Designing an antibody against a response regulator transcription factor

The target, a response regulator transcription factor from the FCB group, had this sequence: MERSTKITSTESGILQLLQKGFSNKKISKETGVTINTVKYHLKQIYKKLHAHNRVEAINKFKDINSKPHTQ

The starting antibody Fv had these heavy and light variable domains: VH: QVQLTESGPGLVAPSQSLSITCTVSGFSLTSYEVHWVRQPPGKGLEWLVVIFESGSAAYNSALKSRLSISKDNSKSQVFLKMNSLQTDDTAMYYCARENYFDYWGQGTTLTVSS VL: DIELTQSPATLSVTPGDSVSLSCRASQSVDNELHWYQQKSHESPRLLIKYATTRMSGIPSRFSGSGSGTDFTLSINSVETEDFGMYFCQQSDDMPFTFGGGTKLEIK

The site comprised the target's loop residues Gly32, Val33 and Thr34 and its helical residues Ile35, Asn36, Thr37, Lys39, Tyr40, His41, Lys43 and Lys47. At the start, the heavy chain met the threonines, Asn36 and Tyr40, while acidic light-chain residues paired with the lysines. Numbering runs sequentially along each chain. Every structure and binding outcome here was computed rather than measured.

The first candidate combined heavy Y59L, E98G and N99I. Glu98 had hydrogen-bonded to target Asn36, Asn99 had grazed it, and Tyr59 had no stable contact. Modeling suggested looser binding than the starting design, which remained the current lead. No reliable pose emerged. Removing polar partners for Asn36 may have hurt, but the mutations were not tested separately.

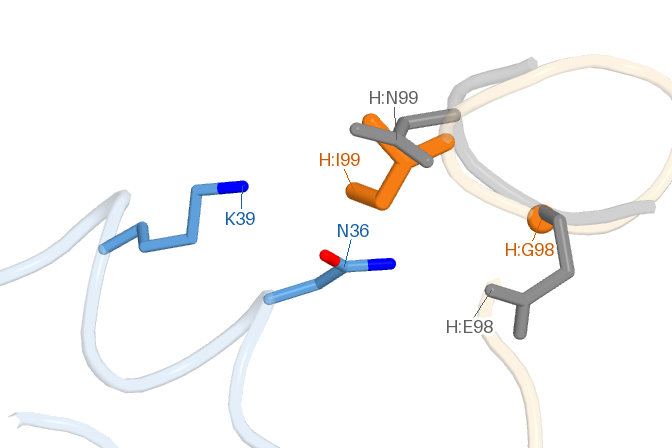
Heavy N99I and E98G overlaid on the earlier pose near target Asn36 and Lys39, with old side chains gray, new ones orange and target residues blue. Dashes in these pictures mark polar contacts in a single prediction; the text counts only contacts that most of the models share.

Next came heavy S31N, E53D and S54D. Ser31 had brushed target Thr34, Glu53 had hydrogen-bonded to Thr34 and Thr37, and Ser54 had skimmed Val33 and Thr37. The mutations boosted predicted affinity, and all were carried forward. Asp53 kept the bonds to Thr37 and the Thr34 backbone while resting against Val33 and Thr34. Asp54 leaned on Thr37 and hydrogen-bonded to target His41, whereas Asn31 remained marginal. Short carboxylates seemed to suit this polar patch, even though light Asp92 and Asp93 lost their salt bridges to target Lys43 and Lys47.

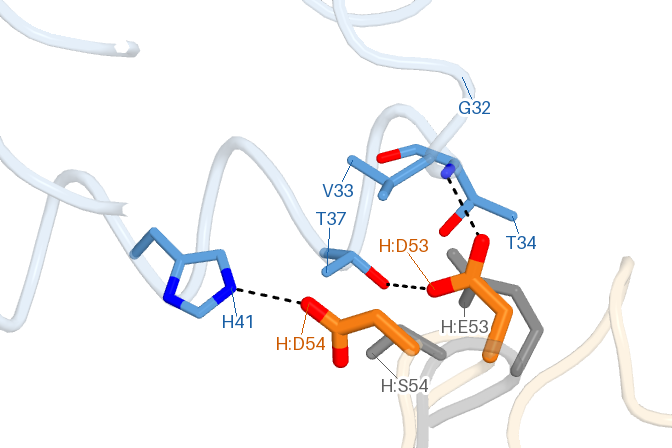
Heavy E53D and S54D beside target Val33, Thr34, Thr37 and His41.

Heavy D53I, D54W and A58K replaced both new aspartates and an alanine that lay against target Tyr40. The model indicated severely impaired binding relative to the current lead and could not place the antibody reliably. Lost hydrogen bonding and added bulk were both plausible causes.

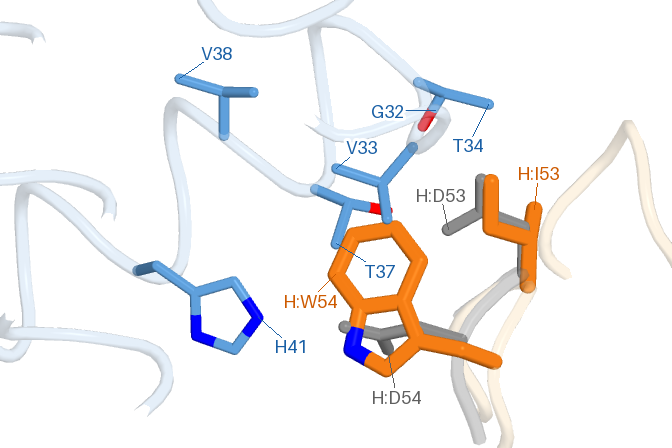
Heavy D54W and D53I overlaid on the earlier pose near target Val33, Thr34, Thr37 and His41.

Light D92G changed a CDR-L3 residue whose backbone now hydrogen-bonded to target Lys43. The prediction was much looser binding, with no dependable pose. Glycine can make the same backbone bond, so that contact alone did not explain the result. A floppier loop or the loss of negative charge near the lysines might have.

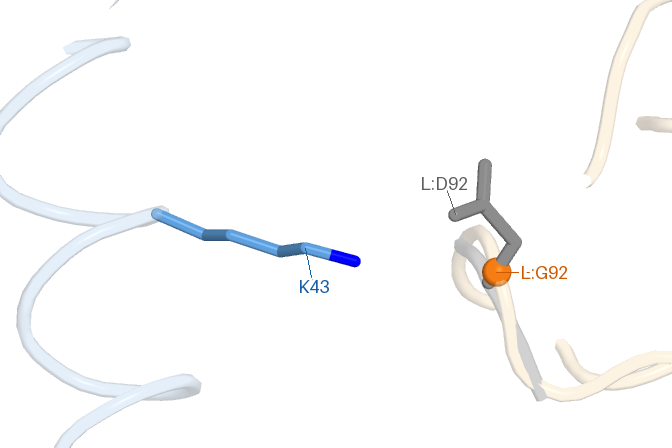
Light D92G overlaid on the earlier pose near target Lys43.

Heavy F52Y added a hydroxyl to a ring that sat against target Thr37 and Tyr40. The mutation raised predicted affinity and joined the current lead. Tyr52 kept both contacts and also reached target Asn36. No new hydrogen bond appeared, so the gain probably came from covering more of the helix.

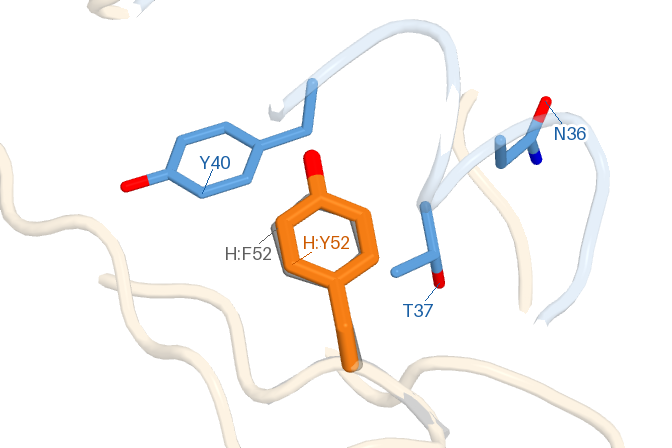
Heavy F52Y with target Asn36, Thr37 and Tyr40.

Heavy E98W replaced the CDR-H3 glutamate that hydrogen-bonded to target Asn36. The model pointed to improved binding, and this candidate became the current lead. Trp98 lay against target Thr34 and Asn36, and heavy Asn99 now touched and hydrogen-bonded to Asn36, although light Met94 slipped from target Tyr40. The broad indole apparently added surface contact while its neighbor took over the polar role.

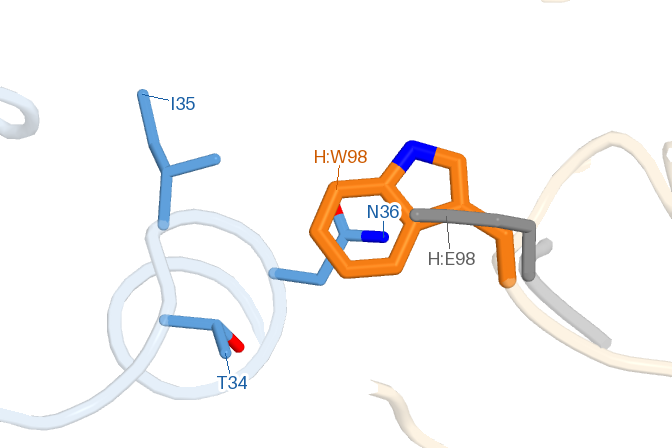
Heavy E98W with target Thr34, Ile35 and Asn36.

Heavy W98K then exchanged that indole, and its contacts with target Thr34 and Asn36, for a flexible cation. The modeled complex suggested far looser binding than the current lead. Lys98 found no lasting partner, and heavy Asn99 lost its bond to Asn36, hinting that tryptophan had also helped position the loop.

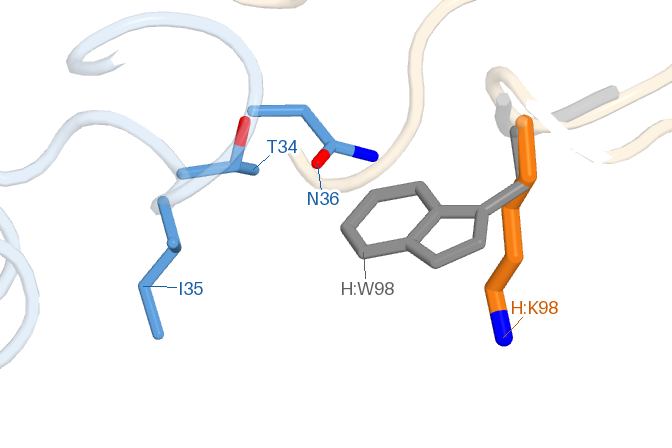
Heavy W98K with target Thr34, Ile35 and Asn36.

Heavy D54H altered the aspartate that touched target Thr37 and bonded to His41. The mutation sharply reduced predicted affinity, and no credible pose was found. An imidazole is bulkier than a carboxylate and lacks its negative charge, either of which could have spoiled the fit.

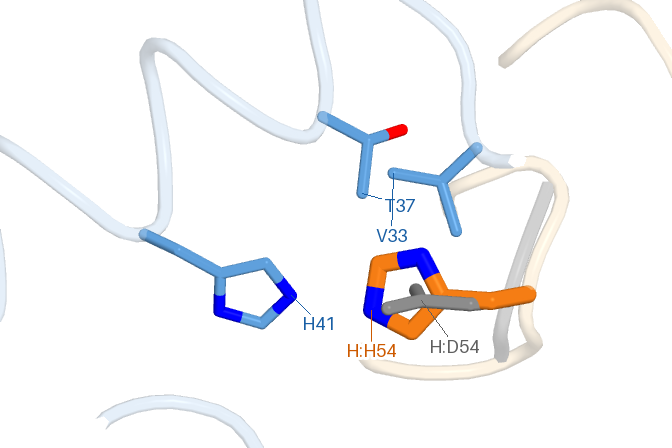
Heavy D54H overlaid on the earlier pose near target Val33, Thr37 and His41.

Heavy D54Q put a longer, neutral amide at the same spot by target Thr37 and His41. Modeled binding was greatly impaired. Gln54 still bonded to His41 but left Thr37, and the backbone of heavy Ala57 lost a hydrogen bond to target Tyr40. Reaching His41 was evidently not enough, and aspartate's short length or charge probably mattered too.

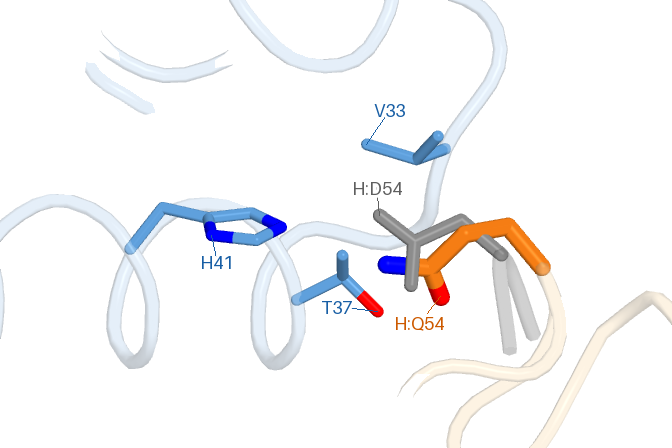
Heavy D54Q with target Val33, Thr37 and His41.

Heavy A58L enlarged the small side chain resting on target Tyr40. The modeled complex suggested looser binding than the current lead. Leu58 still met Tyr40, but the backbone bond from heavy Ala57 to that tyrosine disappeared. The extra bulk may have nudged the loop away.

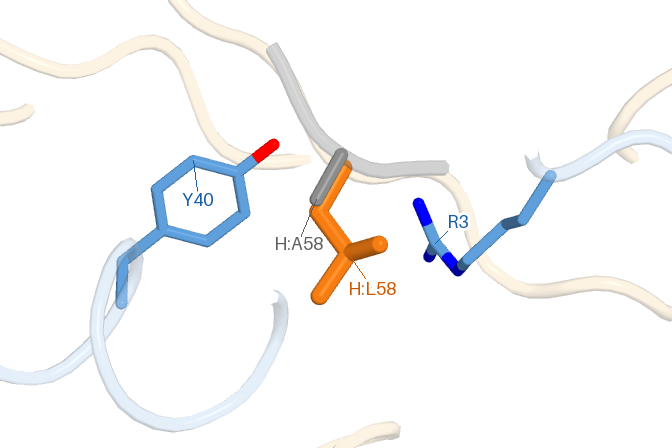
Heavy A58L with target Arg3 and Tyr40.

Another candidate combined heavy Y32F and S56L with light Y50I. Heavy Ser56 had lain against target Tyr40, while heavy Tyr32 and light Tyr50 had only grazed target Thr34 and Lys39, respectively. The mutations badly compromised predicted affinity and left the pose uncertain. Crowding at Tyr40 was one possibility, though no single mutation could be blamed.

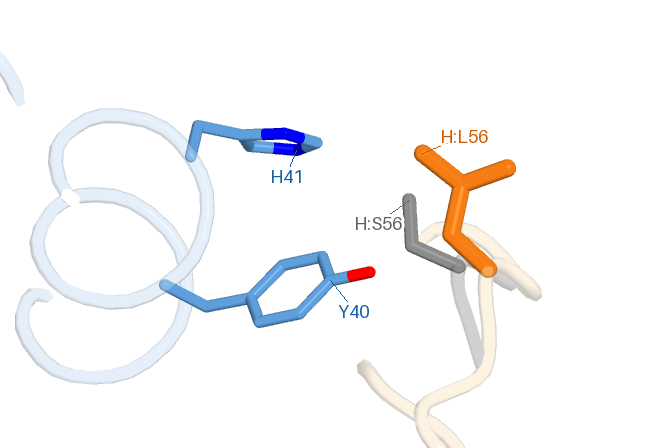
Heavy S56L overlaid on the earlier pose near target Tyr40 and His41.

Heavy W98Y was paired with light D93I and M94L. Trp98 had covered target Thr34 and Asn36, Asp93 had skimmed target Lys43 and Lys47, and Met94 had brushed target Tyr40. The model reported heavily impaired binding. Leu94 settled against Tyr40 and Ile93 grazed Lys43, but Tyr98 kept only Asn36, and heavy Asn99 again lost its hydrogen bond. The smaller ring may have been an incomplete substitute, although the light-chain mutations could also have contributed.

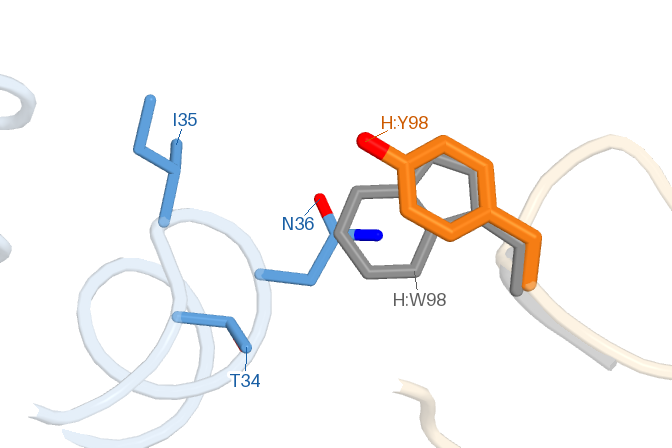
Heavy W98Y with target Thr34, Ile35 and Asn36.

Heavy Y52R and D54R came with light E32Y. Tyr52 had spanned target Asn36, Thr37 and Tyr40, Asp54 had engaged Thr37 and His41, and Glu32 had formed a salt bridge with target Lys39. Binding was predicted to be far looser, and no trustworthy pose emerged. Adding cations and removing acids likely suited this lysine-rich helix poorly.

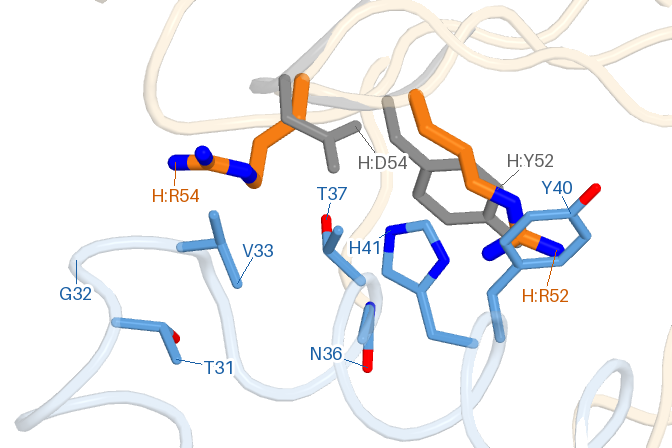
Heavy D54R and Y52R overlaid on the earlier pose near target Asn36, Thr37, Tyr40 and His41.

Heavy Y32T and D53T were tried with light D92E. Tyr32 had grazed target Thr34, Asp53 had bonded to Thr37 and the Thr34 backbone, and Asp92 had held target Lys43 through its own backbone. The mutations cut predicted affinity steeply. Glu92 added a salt bridge to Lys43, and Thr32 stayed peripheral. Thr53 kept the Thr37 bond but lost Val33 and the Thr34 backbone bond, while heavy Trp98 came away from the target. Those losses seemingly outweighed the new ion pair.

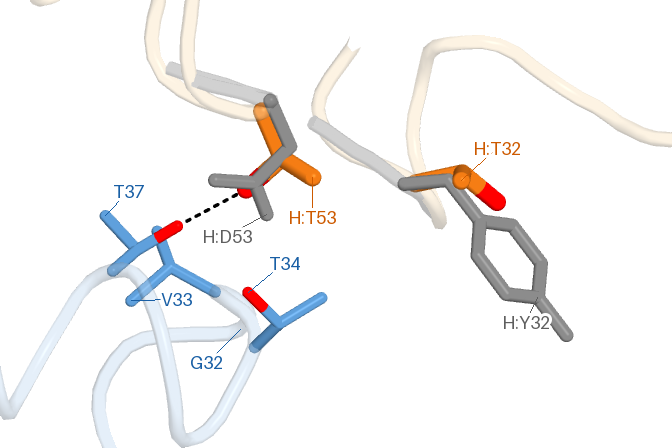
Heavy D53T and Y32T with target Val33, Thr34 and Thr37.

Heavy Y52S and D53H, with light D92T, changed the ring over target Asn36, Thr37 and Tyr40, the aspartate at the threonines, and the residue bonded to target Lys43. The model indicated drastically impaired binding and gave no convincing pose. Losing an aromatic surface and two acids at once may have removed too much of the interface.

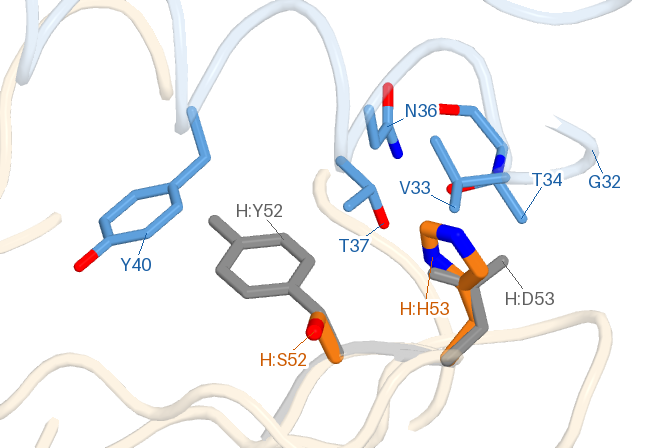
Heavy D53H and Y52S overlaid on the earlier pose near target Thr34, Asn36, Thr37 and Tyr40.

The best design carried heavy S31N, F52Y, E53D, S54D and E98W. It had a confidently modeled interface and was predicted to bind far better than the start. Its sequence was: VH: QVQLTESGPGLVAPSQSLSITCTVSGFSLTNYEVHWVRQPPGKGLEWLVVIYDDGSAAYNSALKSRLSISKDNSKSQVFLKMNSLQTDDTAMYYCARWNYFDYWGQGTTLTVSS VL: DIELTQSPATLSVTPGDSVSLSCRASQSVDNELHWYQQKSHESPRLLIKYATTRMSGIPSRFSGSGSGTDFTLSINSVETEDFGMYFCQQSDDMPFTFGGGTKLEIK

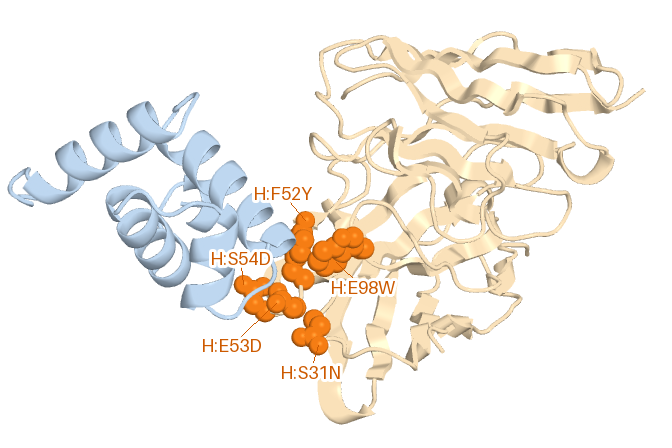
The final complex, with the target pale blue, the antibody pale orange and side chains that differ from the start as orange spheres.

The predictions favored an interface carried mainly by CDR-H2 and CDR-H3. They preferred tyrosine at heavy 52 across target Asn36, Thr37 and Tyr40, and short acids at heavy 53 and 54 for the Thr34 backbone, Thr37 and His41. Tryptophan suited heavy 98, covering target Thr34 and Asn36 while heavy Glu33 and Asn99 supplied hydrogen bonds to Asn36. Small residues at heavy 56 to 58 appeared to fit target Tyr40, and light Glu32 and Asp92 served target Lys39 and Lys43.

The predictions disfavored lysine at heavy 98, larger replacements for heavy Asp54, extra bulk at heavy 58 and glycine at light 92. New salt bridges to the target's lysines appeared to matter less than keeping the heavy-chain loops closely fitted around its Thr34, Asn36, Thr37 and Tyr40.